The target is the protein component of ribonuclease P from Actinomycetes. Its site centres on a helix where small and hydrophobic residues lie among arginines, and extends onto neighbouring strands and a pair of serines.

The target sequence is: MLDHGQRIHRSADFGAAIRRGRRVSRGGLVMHVQERIGRSEPTRCGFVVSKSVGGSVVRHRVTRQLRHLCHDHYASFAPGSIVVVRALPSAATHSFSQLSANFESILEKFRNGRPRGN

The starting minibinder, of 91 residues, is: QFTLPVKNKEKLDLAIYMVFEFGFDIIDFEADPDGKKSIYTVLDPKTGETFTMTLKGSPPYEITIDYPENNPELLKEIDKFIKKLEKKLSQ

This is the structural model for those sequences.
Amino acid sequence: MLDHGQRIHRSADFGAAIRRGRRVSRGGLVMHVQERIGRSEPTRCGFVVSKSVGGSVVRHRVTRQLRHLCHDHYASFAPGSIVVVRALPSAATHSFSQLSANFESILEKFRNGRPRGN
Amino acid sequence: QFTLPVKNKEKLDLAIYMVFEFGFDIIDFEADPDGKKSIYTVLDPKTGETFTMTLKGSPPYEITIDYPENNPELLKEIDKFIKKLEKKLSQ
């Protein structure tokens, strides 16, 4: 779904988005977004689906579903952003429709919460 | 408790990445109002137990790990994590 240029390559960028990015959570998802103003490079996405979510089959399914959602909504992110999507344990029992609805609700919050005067 | 001084803010960012790389999760987060200190509740899925990792975001930069004294299974996992932090971040 996401090509090589759309994935986070640097561990420090991954950590920075989590530590310093805007954070929104809905249902079993947490999204961290660090916008990097003035960057023309592609937005990069990363995912966290830890062992707290479940066994390897469950984690692979959730990761695949989150990659799909990031790909489908890729244009929603400002260019040059670093996006990290984390799954909480409750995501293990969510359908794709539920994950999609929560993902879209997160995106709506980011759009509505953008600072004025930037 | 364990405290590791680090050279710069990038080392704090790497520490967050290493939490997830090690197989831990972050289930809660809070920061001081002035943004100088961030406190993470870290879950070890193997034991089902949590500990606290604190990042000092102003110089001198530090990573602090607090853990319950009478939880030997969690202490073993934290010790492994601490050794990786020291190895990776001491440069």

All structures and binding outcomes here are computed, not measured. The binder's first helix lies against target residues Ser11 to Arg20, while its second strand reaches Arg23, Ser50, Ser52 and Arg86. Each variant is compared with the parent sequence, meaning the best design so far.

Computationally, the binder carrying glutamate in place of Gly35 binds far less favorably than the parent sequence. This loop glycine has no stable contact with the target, so contacts do not explain the loss. The loop may need a backbone shape that glycine adopts more easily.

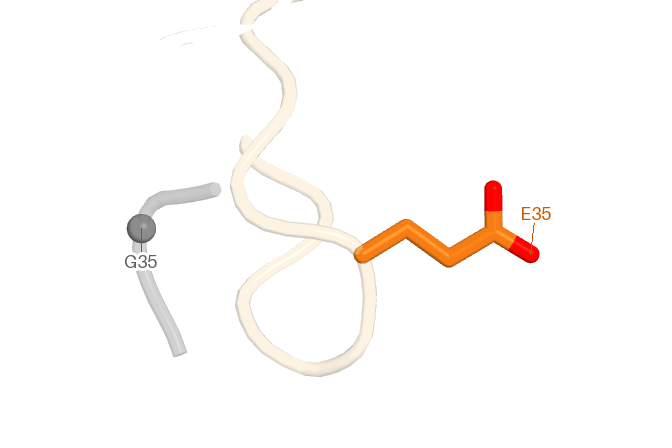
Glutamate (orange) in place of binder Gly35 (gray), overlaid on the parent pose, with no target residue (blue in other close-ups) near enough to draw. Throughout, dashed lines are the polar contacts of just the one model drawn; only those that persist from model to model count as bonds in the text.

With alanine in place of Leu14, the binder's predicted affinity falls sharply. This first-helix leucine only grazes target Ser11 and Ala12, yet the variant cannot be placed reliably on the target. A methyl group may be too small to support the local packing.

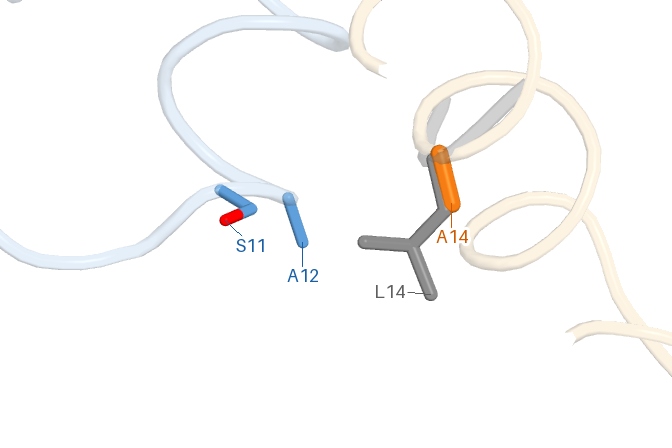
Alanine in place of binder Leu14, overlaid on the parent pose beside target Ser11 and Ala12.

Relative to the parent sequence, asparagine in place of Pro45 is predicted to strongly disfavor complex formation. The loop proline rests against target Ser52, whereas the variant has no dependable binding position. A flexible, polar residue may sacrifice both that contact and the loop's rigidity.

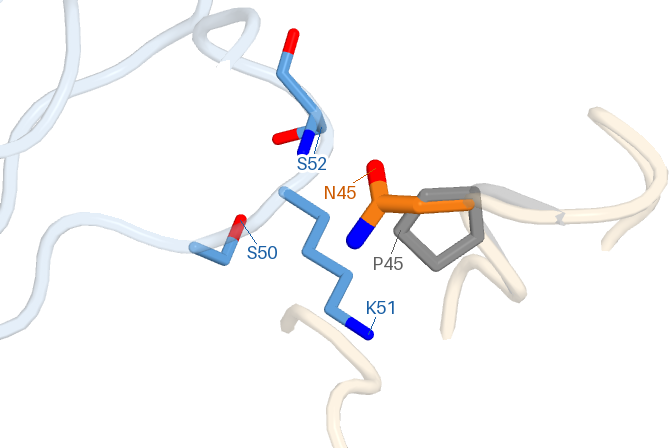
Asparagine in place of binder Pro45, overlaid on the parent pose near target Ser50, Lys51 and Ser52.

Computationally, the binder carrying glutamate in place of Asp25 binds less favorably than its parent. From the second strand, aspartate hydrogen-bonds to target Ser50 and Ser52, packs against Ser50 and forms a salt bridge with Arg86. Glutamate keeps the bridge and the Ser50 hydrogen bond but loses the rest, suggesting that its charge suits the site while its extra methylene spoils the fit.

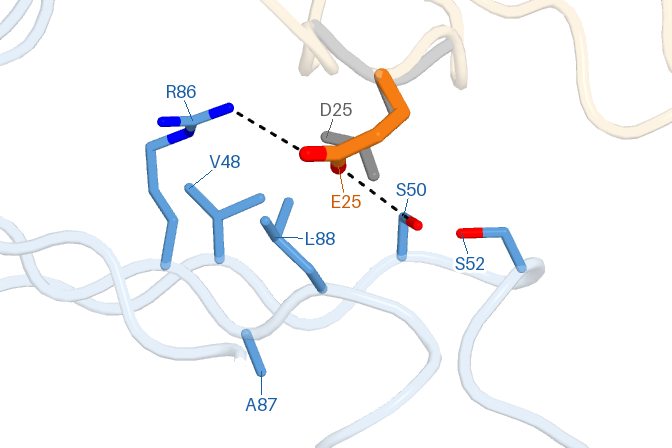
Glutamate in place of binder Asp25, among target residues including Ser50, Ser52 and Arg86.

The binder is modified with tryptophan in place of Phe20, and its modelled affinity drops steeply. This first-helix phenylalanine nestles against target Ile18, Val48 and Arg86. No convincing complex emerges with tryptophan, whose larger ring system probably does not fit there.

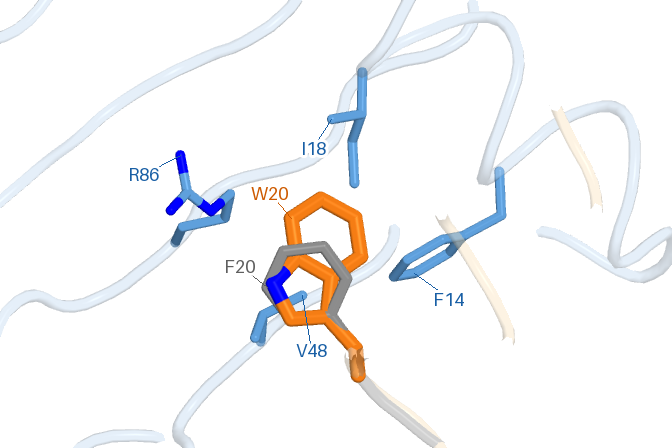
Tryptophan in place of binder Phe20, overlaid on the parent pose with target Phe14, Ile18, Val48 and Arg86.

Against the parent sequence, asparagine in place of Asp25 seems to greatly disfavor the computed complex. Aspartate's links to the target serines and Arg86 give way to an uncertain placement. Asparagine keeps the size but removes the charge, and fares worse than glutamate, so charge appears to matter even more than length.

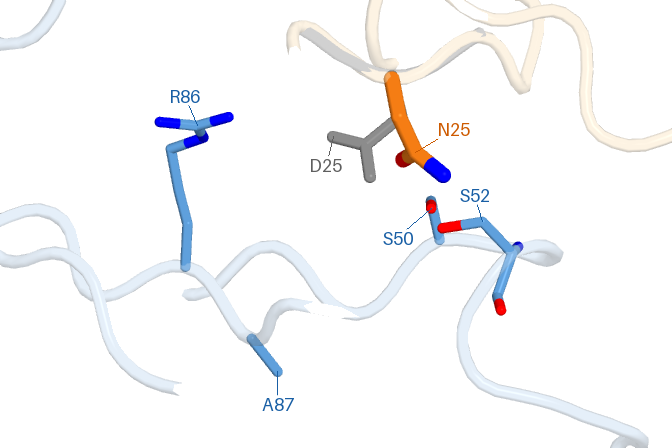
Asparagine in place of binder Asp25, overlaid on the parent pose near target Ser50, Ser52 and Arg86.

In the calculations, the binder carrying phenylalanine in place of Asp13 binds much worse than its parent. The helical aspartate lies over target Ala12, Gly15 and Ala16 and forms salt bridges with Arg19 and Arg20. The variant finds no clear position, plausibly because a neutral ring cannot make those bridges and crowds the closely opposed helices.

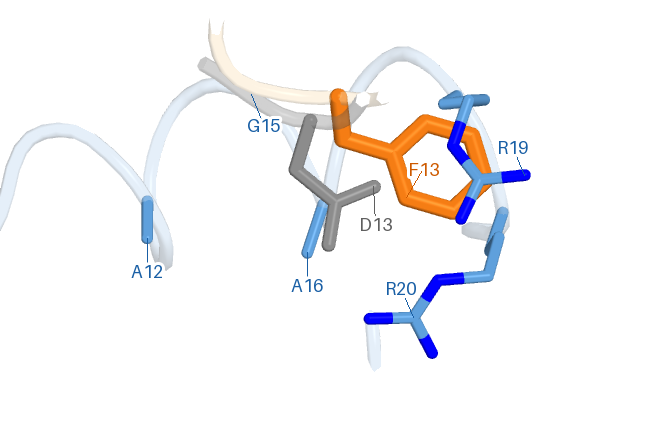
Phenylalanine in place of binder Asp13, overlaid on the parent pose with target Ala12, Gly15, Ala16, Arg19 and Arg20.

With arginine in place of Leu14, the binder's expected affinity falls. Leucine brushes target Ser11 and Ala12; arginine packs against Ala12 alone, and binder Phe20 gains contact with target Phe14. These contacts do not explain the decline, though positive charge may be unwelcome beside an arginine-rich surface. Alanine's result also suggests that leucine's hydrophobic bulk matters.

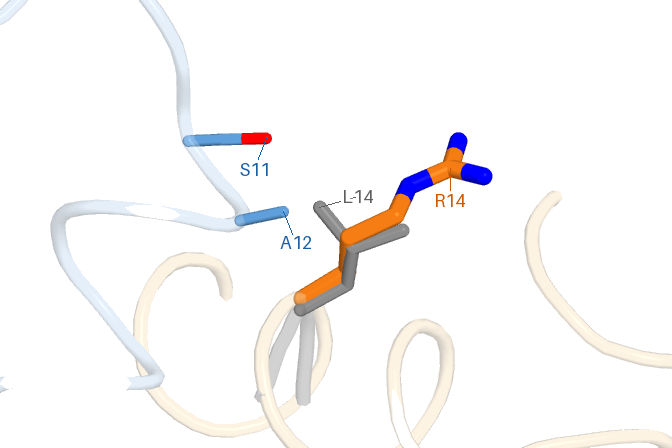
Arginine in place of binder Leu14, beside target Ser11 and Ala12.

Relative to the parent sequence, histidine in place of Glu10 is predicted to heavily disfavor complex formation. The glutamate, early in the first helix, leans on target Ala12, while the variant's placement is unresolved. Losing a negative charge near target Arg10 may be responsible.

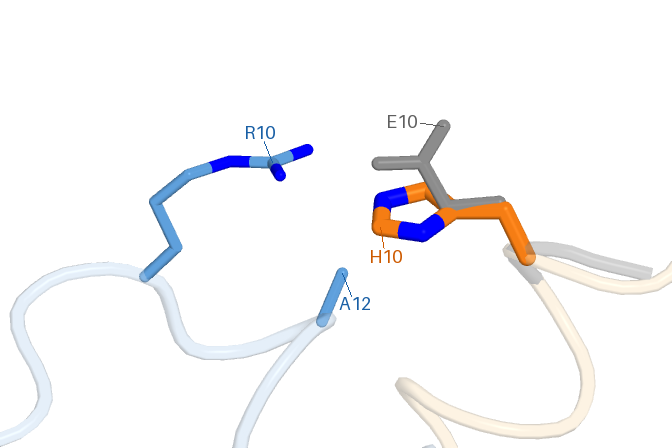
Histidine in place of binder Glu10, overlaid on the parent pose near target Arg10 and Ala12.

Computationally, the binder carrying glycine in place of Phe29 binds more favorably, and it becomes the parent sequence. On the second strand, phenylalanine packs against target Arg23, which glycine scarcely reaches. Reduced contact does not itself explain a gain; perhaps the ring hinders the seating of the remaining interface.

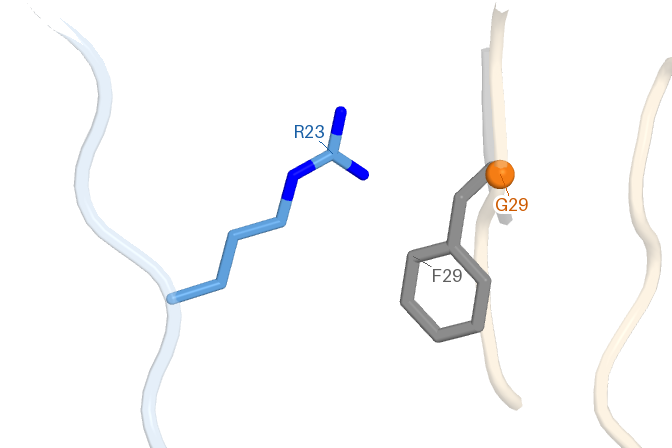
Glycine in place of binder Phe29, beside target Arg23.

The binder, now carrying Gly29, is modified with glutamine in place of Phe24, and its predicted affinity falls greatly. This loop phenylalanine makes no persistent target contact, yet the variant lacks a trustworthy bound arrangement. The ring may instead support the binder's fold next to Asp25.

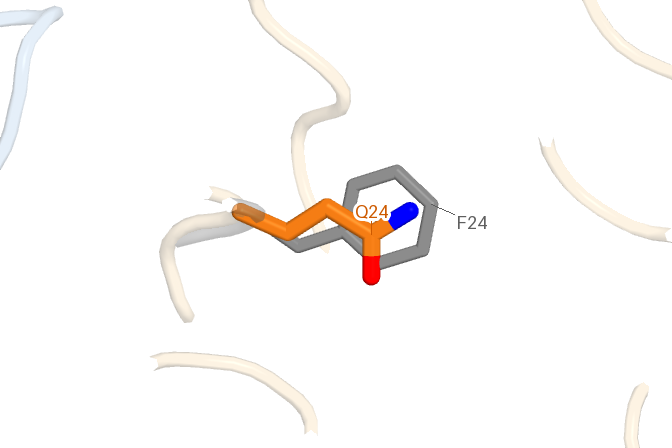
Glutamine in place of binder Phe24, overlaid on the parent pose, with no target residue near enough to draw.

Relative to the Gly29 parent, alanine in place of Leu14 seems to strongly disfavor the modelled complex. Leucine here packs against target Ser11 and Ala12, and shortening it again leaves the binding position uncertain. The same result in both backgrounds supports a need for its bulk.

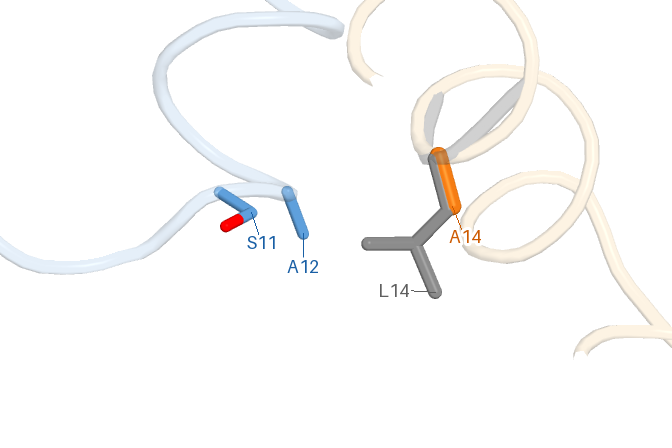
Alanine in place of binder Leu14, overlaid on the parent pose with target Ser11 and Ala12.

Computationally, the binder carrying aspartate in place of Glu30 binds far less favorably than the parent sequence. This second-strand glutamate has no lasting target contact, and the variant yields no reliable complex. The replacement keeps the charge and removes only a methylene, and the contacts offer no explanation.

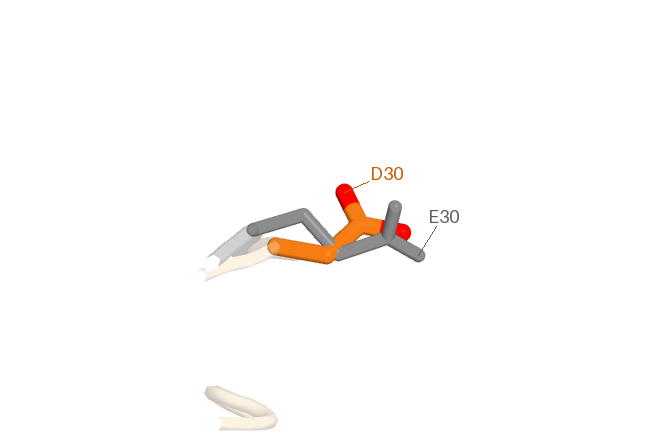
Aspartate in place of binder Glu30, overlaid on the parent pose, with no target residue near enough to draw.

With tyrosine in place of Gly29, the binder's computed affinity falls sharply. Glycine only skims target Arg23, and with tyrosine the binder has no well-defined placement. Both aromatic residues tried here trail glycine, which suggests that a large ring is a burden at this position.

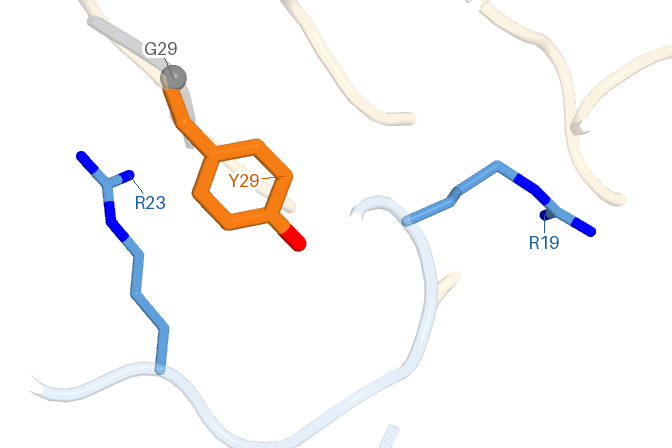
Tyrosine in place of binder Gly29, overlaid on the parent pose near target Arg19 and Arg23.

Relative to the parent sequence, glutamate in place of Lys9 is predicted to strongly favor complex formation. The first-helix lysine hardly meets target Arg19, whereas glutamate packs against it and forms a salt bridge. Reversing the charge probably turns repulsion into attraction, alongside binder Asp13 at the same arginine. This variant, carrying Glu9 and Gly29, becomes the parent sequence.

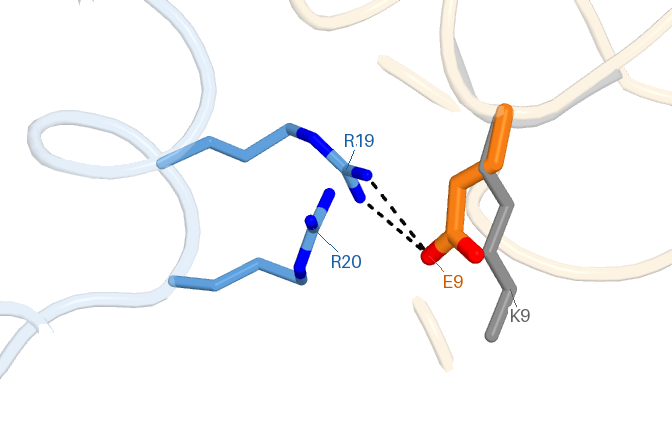
Glutamate in place of binder Lys9, beside target Arg19 and Arg20.

Computationally, the binder carrying aspartate in place of Glu30 binds comparably to this new parent, and the replacement is not kept. Neither side chain holds a steady contact with the target. The same replacement is very costly with Lys9 present, so the Glu9 salt bridge may make the modelled complex more tolerant.

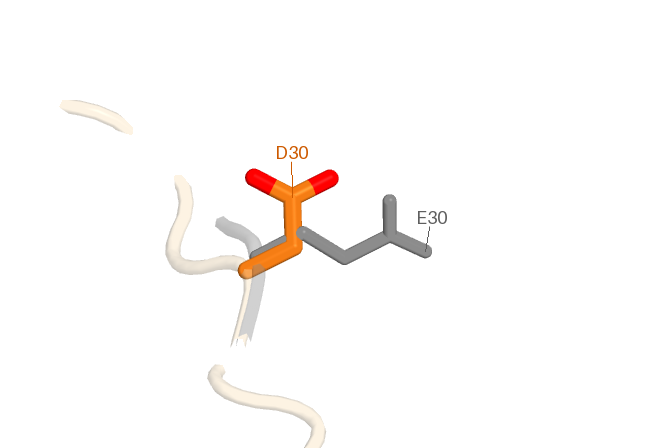
Aspartate in place of binder Glu30, with no target residue near enough to draw.

The best design overall has glutamate in place of Lys9 and glycine in place of Phe29. It is predicted to bind far better than the starting design, with a confidently modelled interface.

Its sequence is: QFTLPVKNEEKLDLAIYMVFEFGFDIIDGEADPDGKKSIYTVLDPKTGETFTMTLKGSPPYEITIDYPENNPELLKEIDKFIKKLEKKLSQ

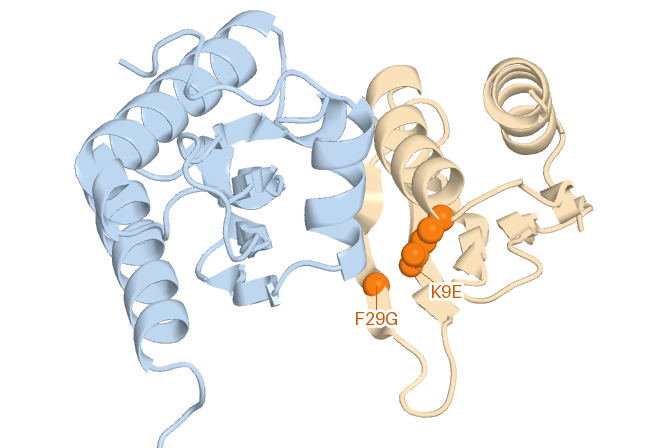
The whole final complex, with the target pale blue, the binder pale orange, and the replacements Glu9 and Gly29 as orange spheres.

The predictions favor a binder that surrounds a hydrophobic centre with acids facing the target's arginines. In the best design, binder Glu9 pairs with target Arg19, Glu10 with Arg10, and Asp13 with Arg19 and Arg20. Binder position 25 favors aspartate, which engages target Arg86, Ser50 and Ser52 together, while neighbouring Ile26 adds a backbone hydrogen bond to Arg86. In the centre, binder Phe20 fits against target Ile18, Val48 and Arg86, and at the edge binder Leu14 covers target Ser11 and Ala12. Binder Leu12, Ile16 and Tyr17 also pack along the target helix, though no variant tests them.

The predictions argue against removing interface acids, enlarging Phe20, shrinking Leu14, or placing positive charge at binder positions 9 and 14, and they prefer glycine to an aromatic ring at 29. They also favor keeping the binder's loop residues Phe24, Gly35 and Pro45, where replacements are costly despite little or no contact with the target.